The target is an Fe2OG dioxygenase domain-containing protein from Pentapetalae.

Target sequence: MGTSKHSDPAFLTILLQDEIGGLQVLHDDQWVNINPISGGLVVNIGDFLQATSNDKLKSVQHRVLTNHVGPRVSVACFFKGETSKSYGPIKELVSDENPPLYKDFSINEYHGKFFSQGLDEKSGLEHFKL

Starting minibinder sequence: RRRRRVEIEIEEEEDPEDGLVRYTIKPTGPGVSIKRPNGEPLLDLDLNLEVELTRPRGRRRDRRELREPVRVALAARDVGVEVVEALVREALR

A model of the two together, with the target as the first chain:
């Protein structure tokens, strides 16, 4: 089962992919294959870690290519925000020399903007930049 | 309680267009709280596990094939907690 290019609207994703693979990440405008390692886990930094870290951590664009060879198994663990809480650059990472790059947002606000823009590749963090 | 059991909800979905059966599993349980040195919350996260098993249609619903993926997902949760904490602490360094 394939997916289009996207970043994760979450803090972190832990992915276990099967031996078939198909995962690619975008690095320097080039798609890089992430080859499966037996027993290995893939760690993807999501949008919320980028926002709360004030860009010290970067969210990764990725996709999964379709494979028709047979059954596919994937396991994903998503670390999402609590719905009732507000998130934004943490104060320890903000200073006069490193001003906040994002306004605070709730999970509902983020998802509302994300889905109201449809599949706009500019969506996500761009709506919350200062 | 300091330690809570994870409760698991299993949803099964069959897609008639691609001929695949998809299982989605959403364990429920306590969130993760990353704390500042003074004990105040720094980040509070909800955990959402998703296991996707896709296979060609043909057999009836057989949940036994989900046992191993679910065990792996729960183990990955514990690893993910450590990774999130490490990444946040590295960003603060």
């Amino acid at each position: 089962m394939g997916t289009s290019k996207h970043s994760d609207p979450a803090f972190l994703t832990i992915l276990l992919q099967d031996e078939i693979g198909g995962l690619q990440v975008l690095h320097d405008d080039q798609w890089v294959n992430i080859n499966p390692i037996s027993g290995g886990l893939v760690v993807n930094i999501g949008d919320f870690l980028q926002a709360t870290s004030n860009d010290k951590l970067k969210s990764v664009q990725h996709r999964v290519l379709t494979n028709h060879v047979g059954p596919r198994v994937s396991v994903a663990c998503f670390f999402k925000g609590e719905t009732s809480k507000s998130y934004g650059p943490i104060k320890e990472l903000v200073s006069d020399e490193n001003p906040p790059l994002y306004k605070d947002f709730s999970i509902n606000e983020y998802h509302g903007k994300f889905f109201s823009q449809g599949l706009d590749e500019k969506s996500g963090l761009e709506h919350f930049k200062l | 309680r300091r330690r809570r059991r994870v409760e698991i909800e299993i949803e099964e979905e069959e897609d008639p267009e691609d001929g695949l059966v998809r299982y989605t599993i959403k364990p429920t349980g306590p969130g993760v709280s990353i704390k500042r040195p003074n004990g105040e919350p720094l980040l509070d996260l909800d955990l959402n596990l998703e296991v996707e098993l896709t296979r060609p249609r043909g057999r009836r619903r057989d949940r036994r094939e989900l046992r191993e993926p679910v065990r792996v997902a729960l183990a990955a949760r514990d690893v993910g907690v450590e990774v999130v904490e490490a990444l946040v602490r590295e960003a603060l360094r």

All structures and binding changes described here are computational predictions rather than laboratory measurements.

## Round 1: L53R, V84F

Binder L53, on strand 4, contacts target V73, and binder V84, on the helix, contacts target L12. The predicted interaction suffers greatly, and the starting design remains the running best. The variant cannot be placed reliably on the target. A charge beside nonpolar target V73 may be costly, but this round does not separate the mutations.

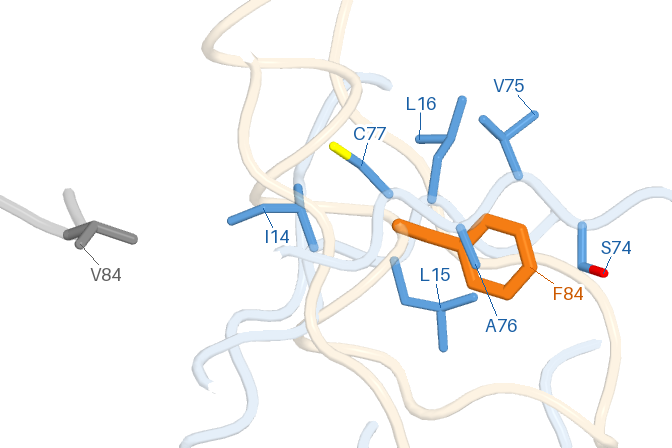
V84F overlaid on the earlier pose near target I14, L16, V75 and C77, with the old side chain gray, the new one orange and target residues blue. Throughout, dashed lines are the polar contacts of just the one model drawn; a bond that most other predictions lack is treated as absent in the text.

## Round 2: R22K, L43I, V84R, L92V

Binder R22 has no stable contact, while L43 touches target F11 and Y87, V84 target L12, and L92 target I90, E92 and L93. The prediction is sharply reduced binding, and the set is dropped. No dependable pose emerges. Burying arginine near target L12 is one plausible cause.

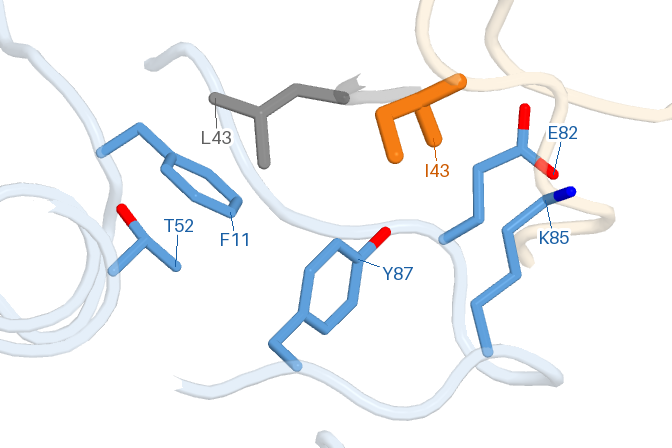
L43I overlaid on the earlier pose near target F11, E82, K85 and Y87.

## Round 3: N48Y, R77A

Binder N48, on strand 4, pairs its backbone with target F78 and touches target K80; helix residue R77 grazes target C77 and F79. The predicted consequence is strengthened binding, and both mutations are carried forward. Y48 keeps the old contacts and adds packing against target F78, while binder D44 loses its salt bridge to target K85. Either the added ring or the removal of a charge near nonpolar residues could be responsible.

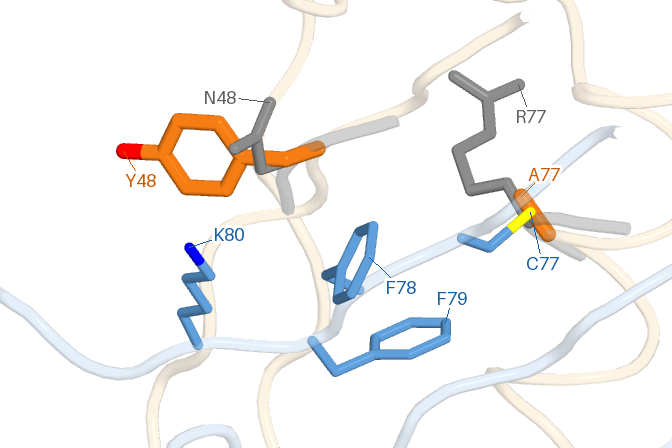
N48Y and R77A with target C77, F78, F79 and K80.

## Round 4: A73V

A73, on the binder's helix, lightly touches target V75 and C77. The likely effect is weaker predicted binding, so alanine stays. Valine grazes only target V75, and binder L47 gains contact with target C77. These small changes do not explain the loss.

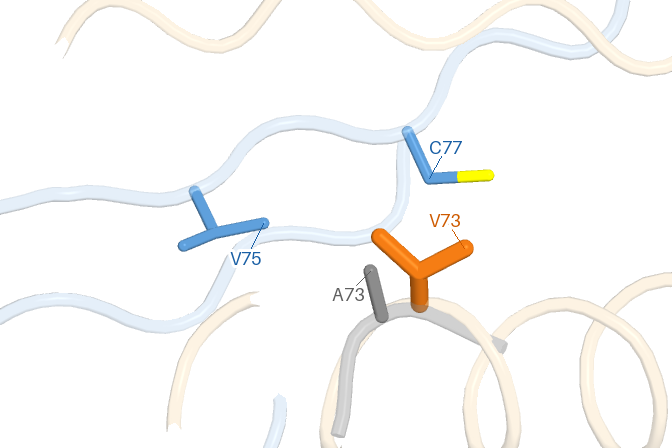
A73V with target V75 and C77.

## Round 5: R36W, E50M, V51T, E52Y

Binder loop residue R36 forms a salt bridge with target E92. On strand 4, E50 and E52 pair with the backbone of target A76 and S74, and V51 grazes target S74 and V75. This variant is predicted to bind far more weakly than the running best and is discarded. M50 keeps its pairing and T51 rests on target V75, but W36 loses the salt bridge and Y52 the backbone hydrogen bond. Either loss may contribute.

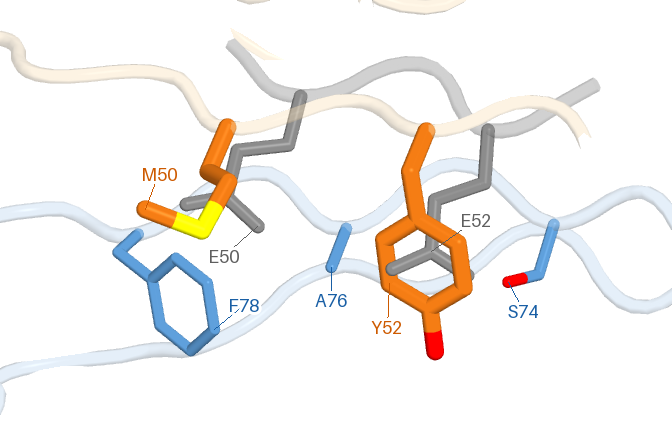
E50M and E52Y with target S74, A76 and F78.

## Round 6: V84F

Binder V84, which contacts target L12, now changes alone. With V84F in place, predicted binding rises, giving a new running best. The ring reaches target F11, L12, L49 and F79, apparently filling a hydrophobic pocket too large for valine. This points to L53R as the liability in round 1, although the background differs.

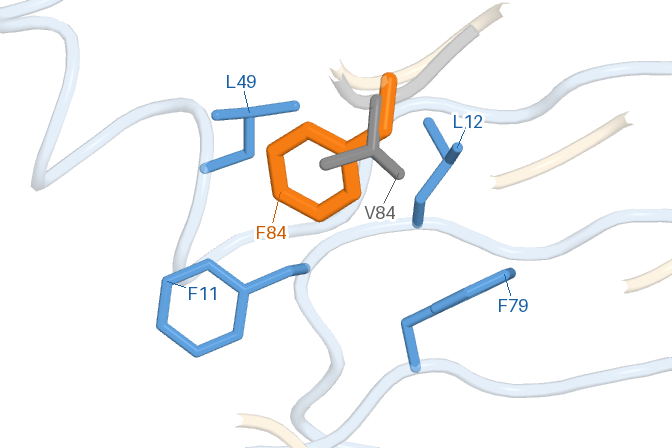
V84F with target F11, L12, L49 and F79.

## Round 7: K35R, L49P

Binder K35 makes no lasting contact, and binder L49, midway along strand 4, rests on target C77. The modelled interaction suffers severely, and neither mutation is kept. R35 remains unengaged and P49 still touches target C77. Proline lacks an amide hydrogen and restricts the backbone, so it may distort the pairing strand.

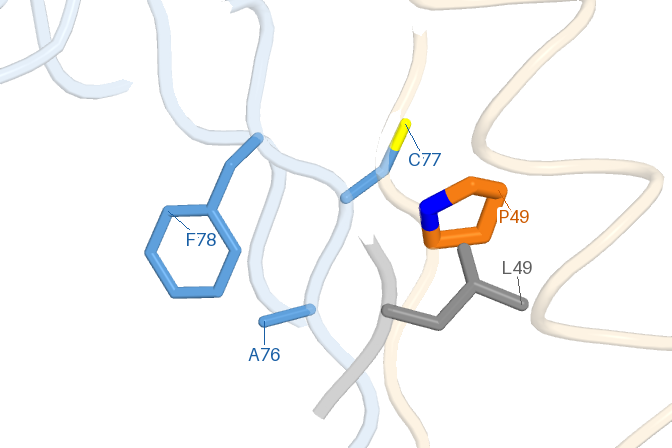
L49P with target A76, C77 and F78.

## Round 8: A76F

A76, on the binder's helix, sits against target L41. The prediction is reduced binding, leaving the running best unchanged. Phenylalanine additionally reaches target I14, L16, V75 and C77, but binder V79 loses target L41. Despite its wider reach, the ring may crowd a closely fitting stretch of helix.

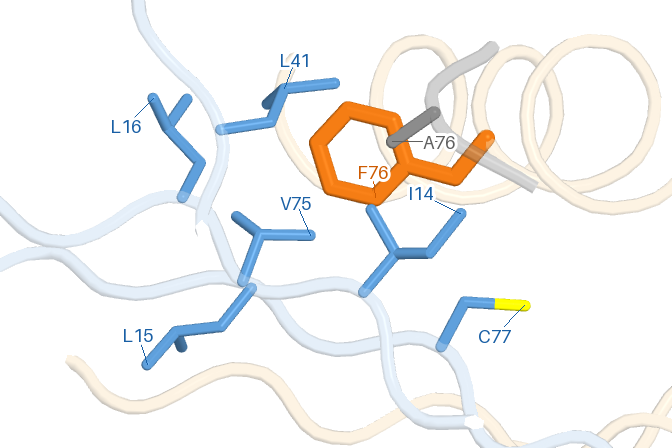
A76F with target I14, L16, L41, V75 and C77.

## Round 9: L49P

Binder L49, against target C77, is now mutated alone. The computed consequence is weakened binding, and leucine is retained. The pose shifts, P49 meets target F79, and binder L43 leaves target F11 and Y87, consistent with a distorted strand. The contacts do not explain why the loss is larger alongside K35R.

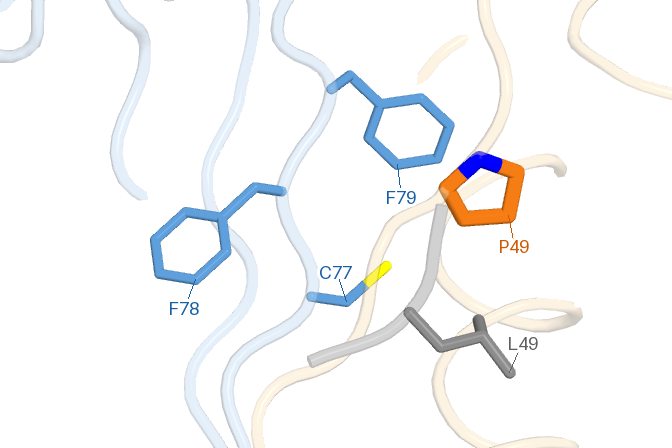
L49P with target C77, F78 and F79, the old binder overlaid on the new pose.

## Round 10: V32P, L47A, V83F, A91L

Binder strand residues V32 and L47 both touch target F79; on the helix, V83 touches target V43 and A91 target L57. The expected effect is stronger binding, and all four mutations enter the running best. P32, A47 and F83 keep their partners, while L91 now contacts target S53, K56 and L93. The longer leucine may anchor the helix end better, but no mutation can be credited individually.

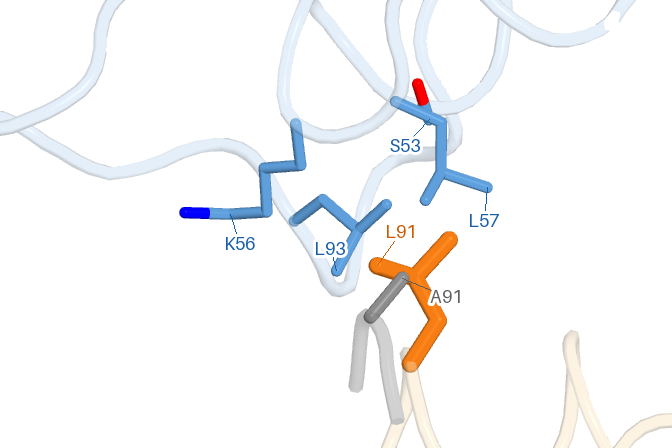
A91L with target S53, K56, L57 and L93.

## Round 11: E50A

Binder E50 pairs with the backbone of target A76 and lies against target F78. The variant is predicted to bind more weakly than the running best and is set aside. Alanine preserves the hydrogen bond but loses the packing, and binder V51 loses target V75. Although binder Y48 regains target F78, glutamate's longer side chain probably provides useful cover for that ring.

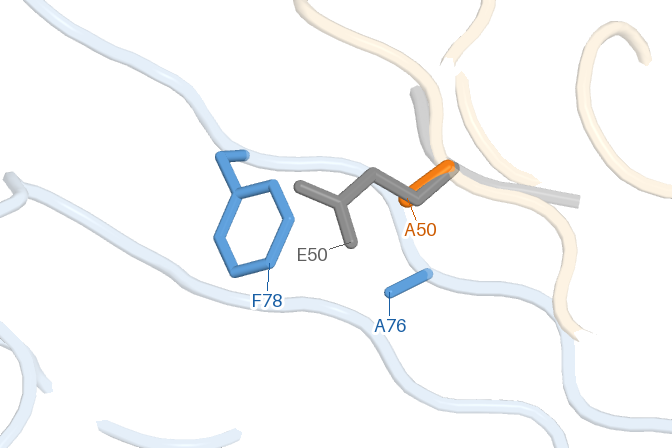
E50A with target A76 and F78.

## Round 12: R36Y, L49F, A77I, F84L

In the binder, R36 bridges to target E92, L49 touches target C77, A77 grazes target C77 and F79, and F84 fills the hydrophobic pocket. With these mutations in place, predicted binding falls, and none is kept. F49 retains target C77 and I77 rests on target F79. Y36 trades the salt bridge for a hydrogen bond, and L84 no longer reaches target F11 or F79; either change could account for the decline.

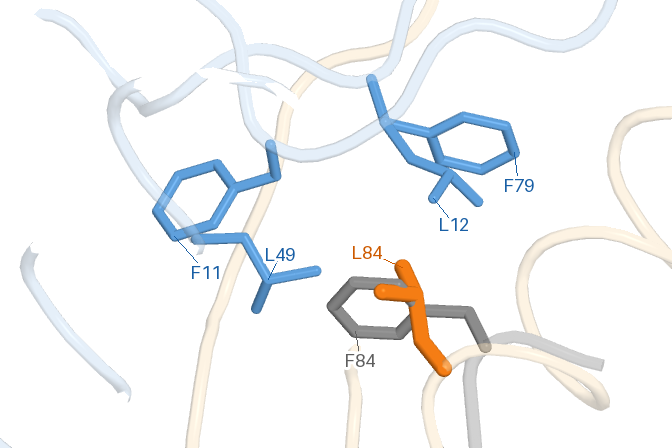
F84L with target F11, L12, L49 and F79.

## Round 13: R36H, L49Q, E52Y, L53F

Binder R36 and L49 engage target E92 and C77, binder E52 pairs with target S74, and L53 brushes target R72 and V73. The predicted interaction suffers heavily, and the running best stands. H36 hydrogen-bonds to target E92 without a salt bridge. Q49 moves to target F79, Y52 pairs with target A76, and F53 meets target V75. Strand 4 thus appears to slip by two residues into a poorer register.

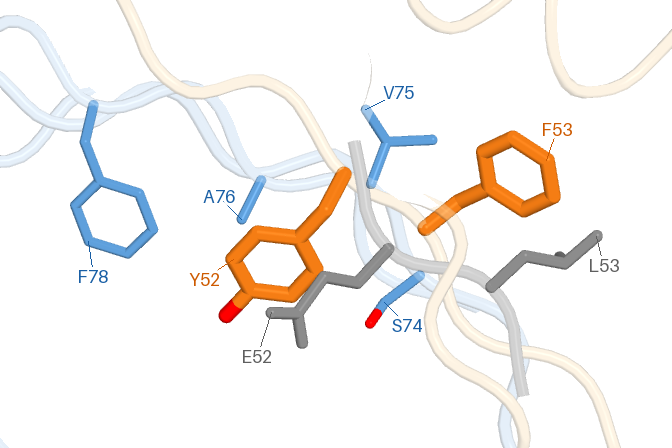
E52Y and L53F with target S74, V75, A76 and F78, the old binder overlaid on the new pose.

## Round 14: G80K

G80, on the binder's helix, only skims target I14 and F79. The prediction is reduced binding, so glycine stays. Lysine presses against target I14, C77 and F79, and binder V79 loses target L41. Its bulk and charge probably suit this nonpolar surface poorly.

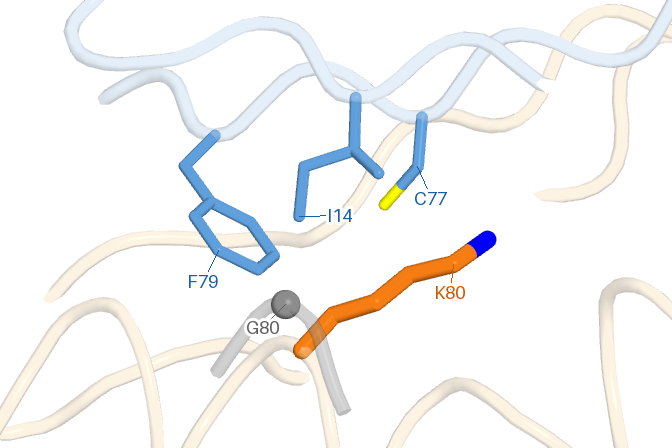
G80K with target I14, C77 and F79.

## Round 15: I8V, R59E

Binder loop residues I8 and R59 have no persistent target contact. The predicted consequence is roughly preserved binding, and the running best is unchanged. Neither replacement engages the target, which likely explains the result.

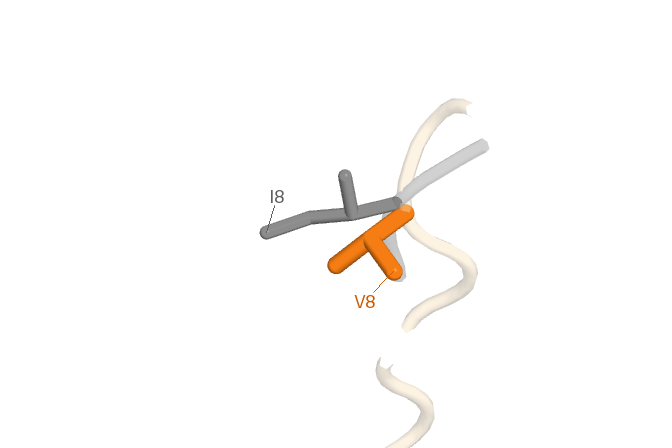
I8V, with no target residue near enough to draw.

## Round 16: R36W, T54S

Binder R36 touches target K91 and bridges to target E92, while T54 pairs with the backbone of target R72. The expected effect is much weaker binding, and the pair is rejected. W36 lies on target I90 without the salt bridge, and S54 loses its pairing, only grazing target R72 to S74. Binder P32, L42 and L45 also lose contacts, suggesting that the interface loosens broadly.

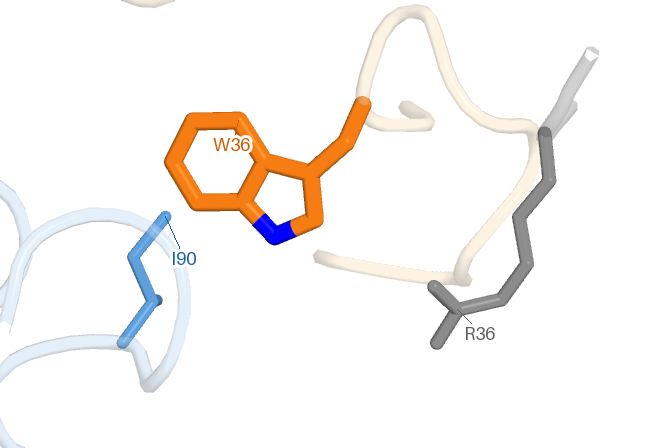
R36W with target I90, the old binder overlaid on the new pose.

## Final design

The best design comes from round 10 and carries V32P, L47A, N48Y, R77A, V83F, V84F and A91L. It has a confidently modelled interface and is predicted to bind far better than the start.

Final sequence: RRRRRVEIEIEEEEDPEDGLVRYTIKPTGPGPSIKRPNGEPLLDLDAYLEVELTRPRGRRRDRRELREPVRVALAAADVGVEFFEALVRELLR

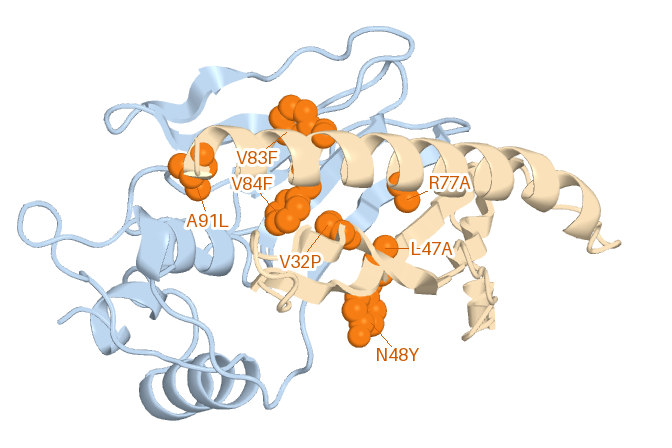
The final complex, with the target pale blue, the binder pale orange and side chains that differ from the start as orange spheres.

The predictions favor a binder strand that extends the target's sheet, with binder positions 46, 48, 50, 52 and 54 pairing with target K80, F78, A76, S74 and R72, respectively. Position 50 does better with a side chain long enough to cover target F78, and nonpolar binder L43, L49 and V51 meet nonpolar partners.

On the binder's helix, the clearest preference is phenylalanine at 84, reaching target F11, L12, L49 and F79, with small residues at binder 73, 76 and 80. Binder Y48, A77, F83 and L91 are supported only as parts of combinations. Arginine at binder 36 appears worth keeping opposite target E92, although it is never changed alone.

The predictions disfavor proline in the middle of the pairing strand, changes that break or shift its hydrogen bonds, bulk where the helix already fits closely and, probably, charges facing the target's hydrophobic surface.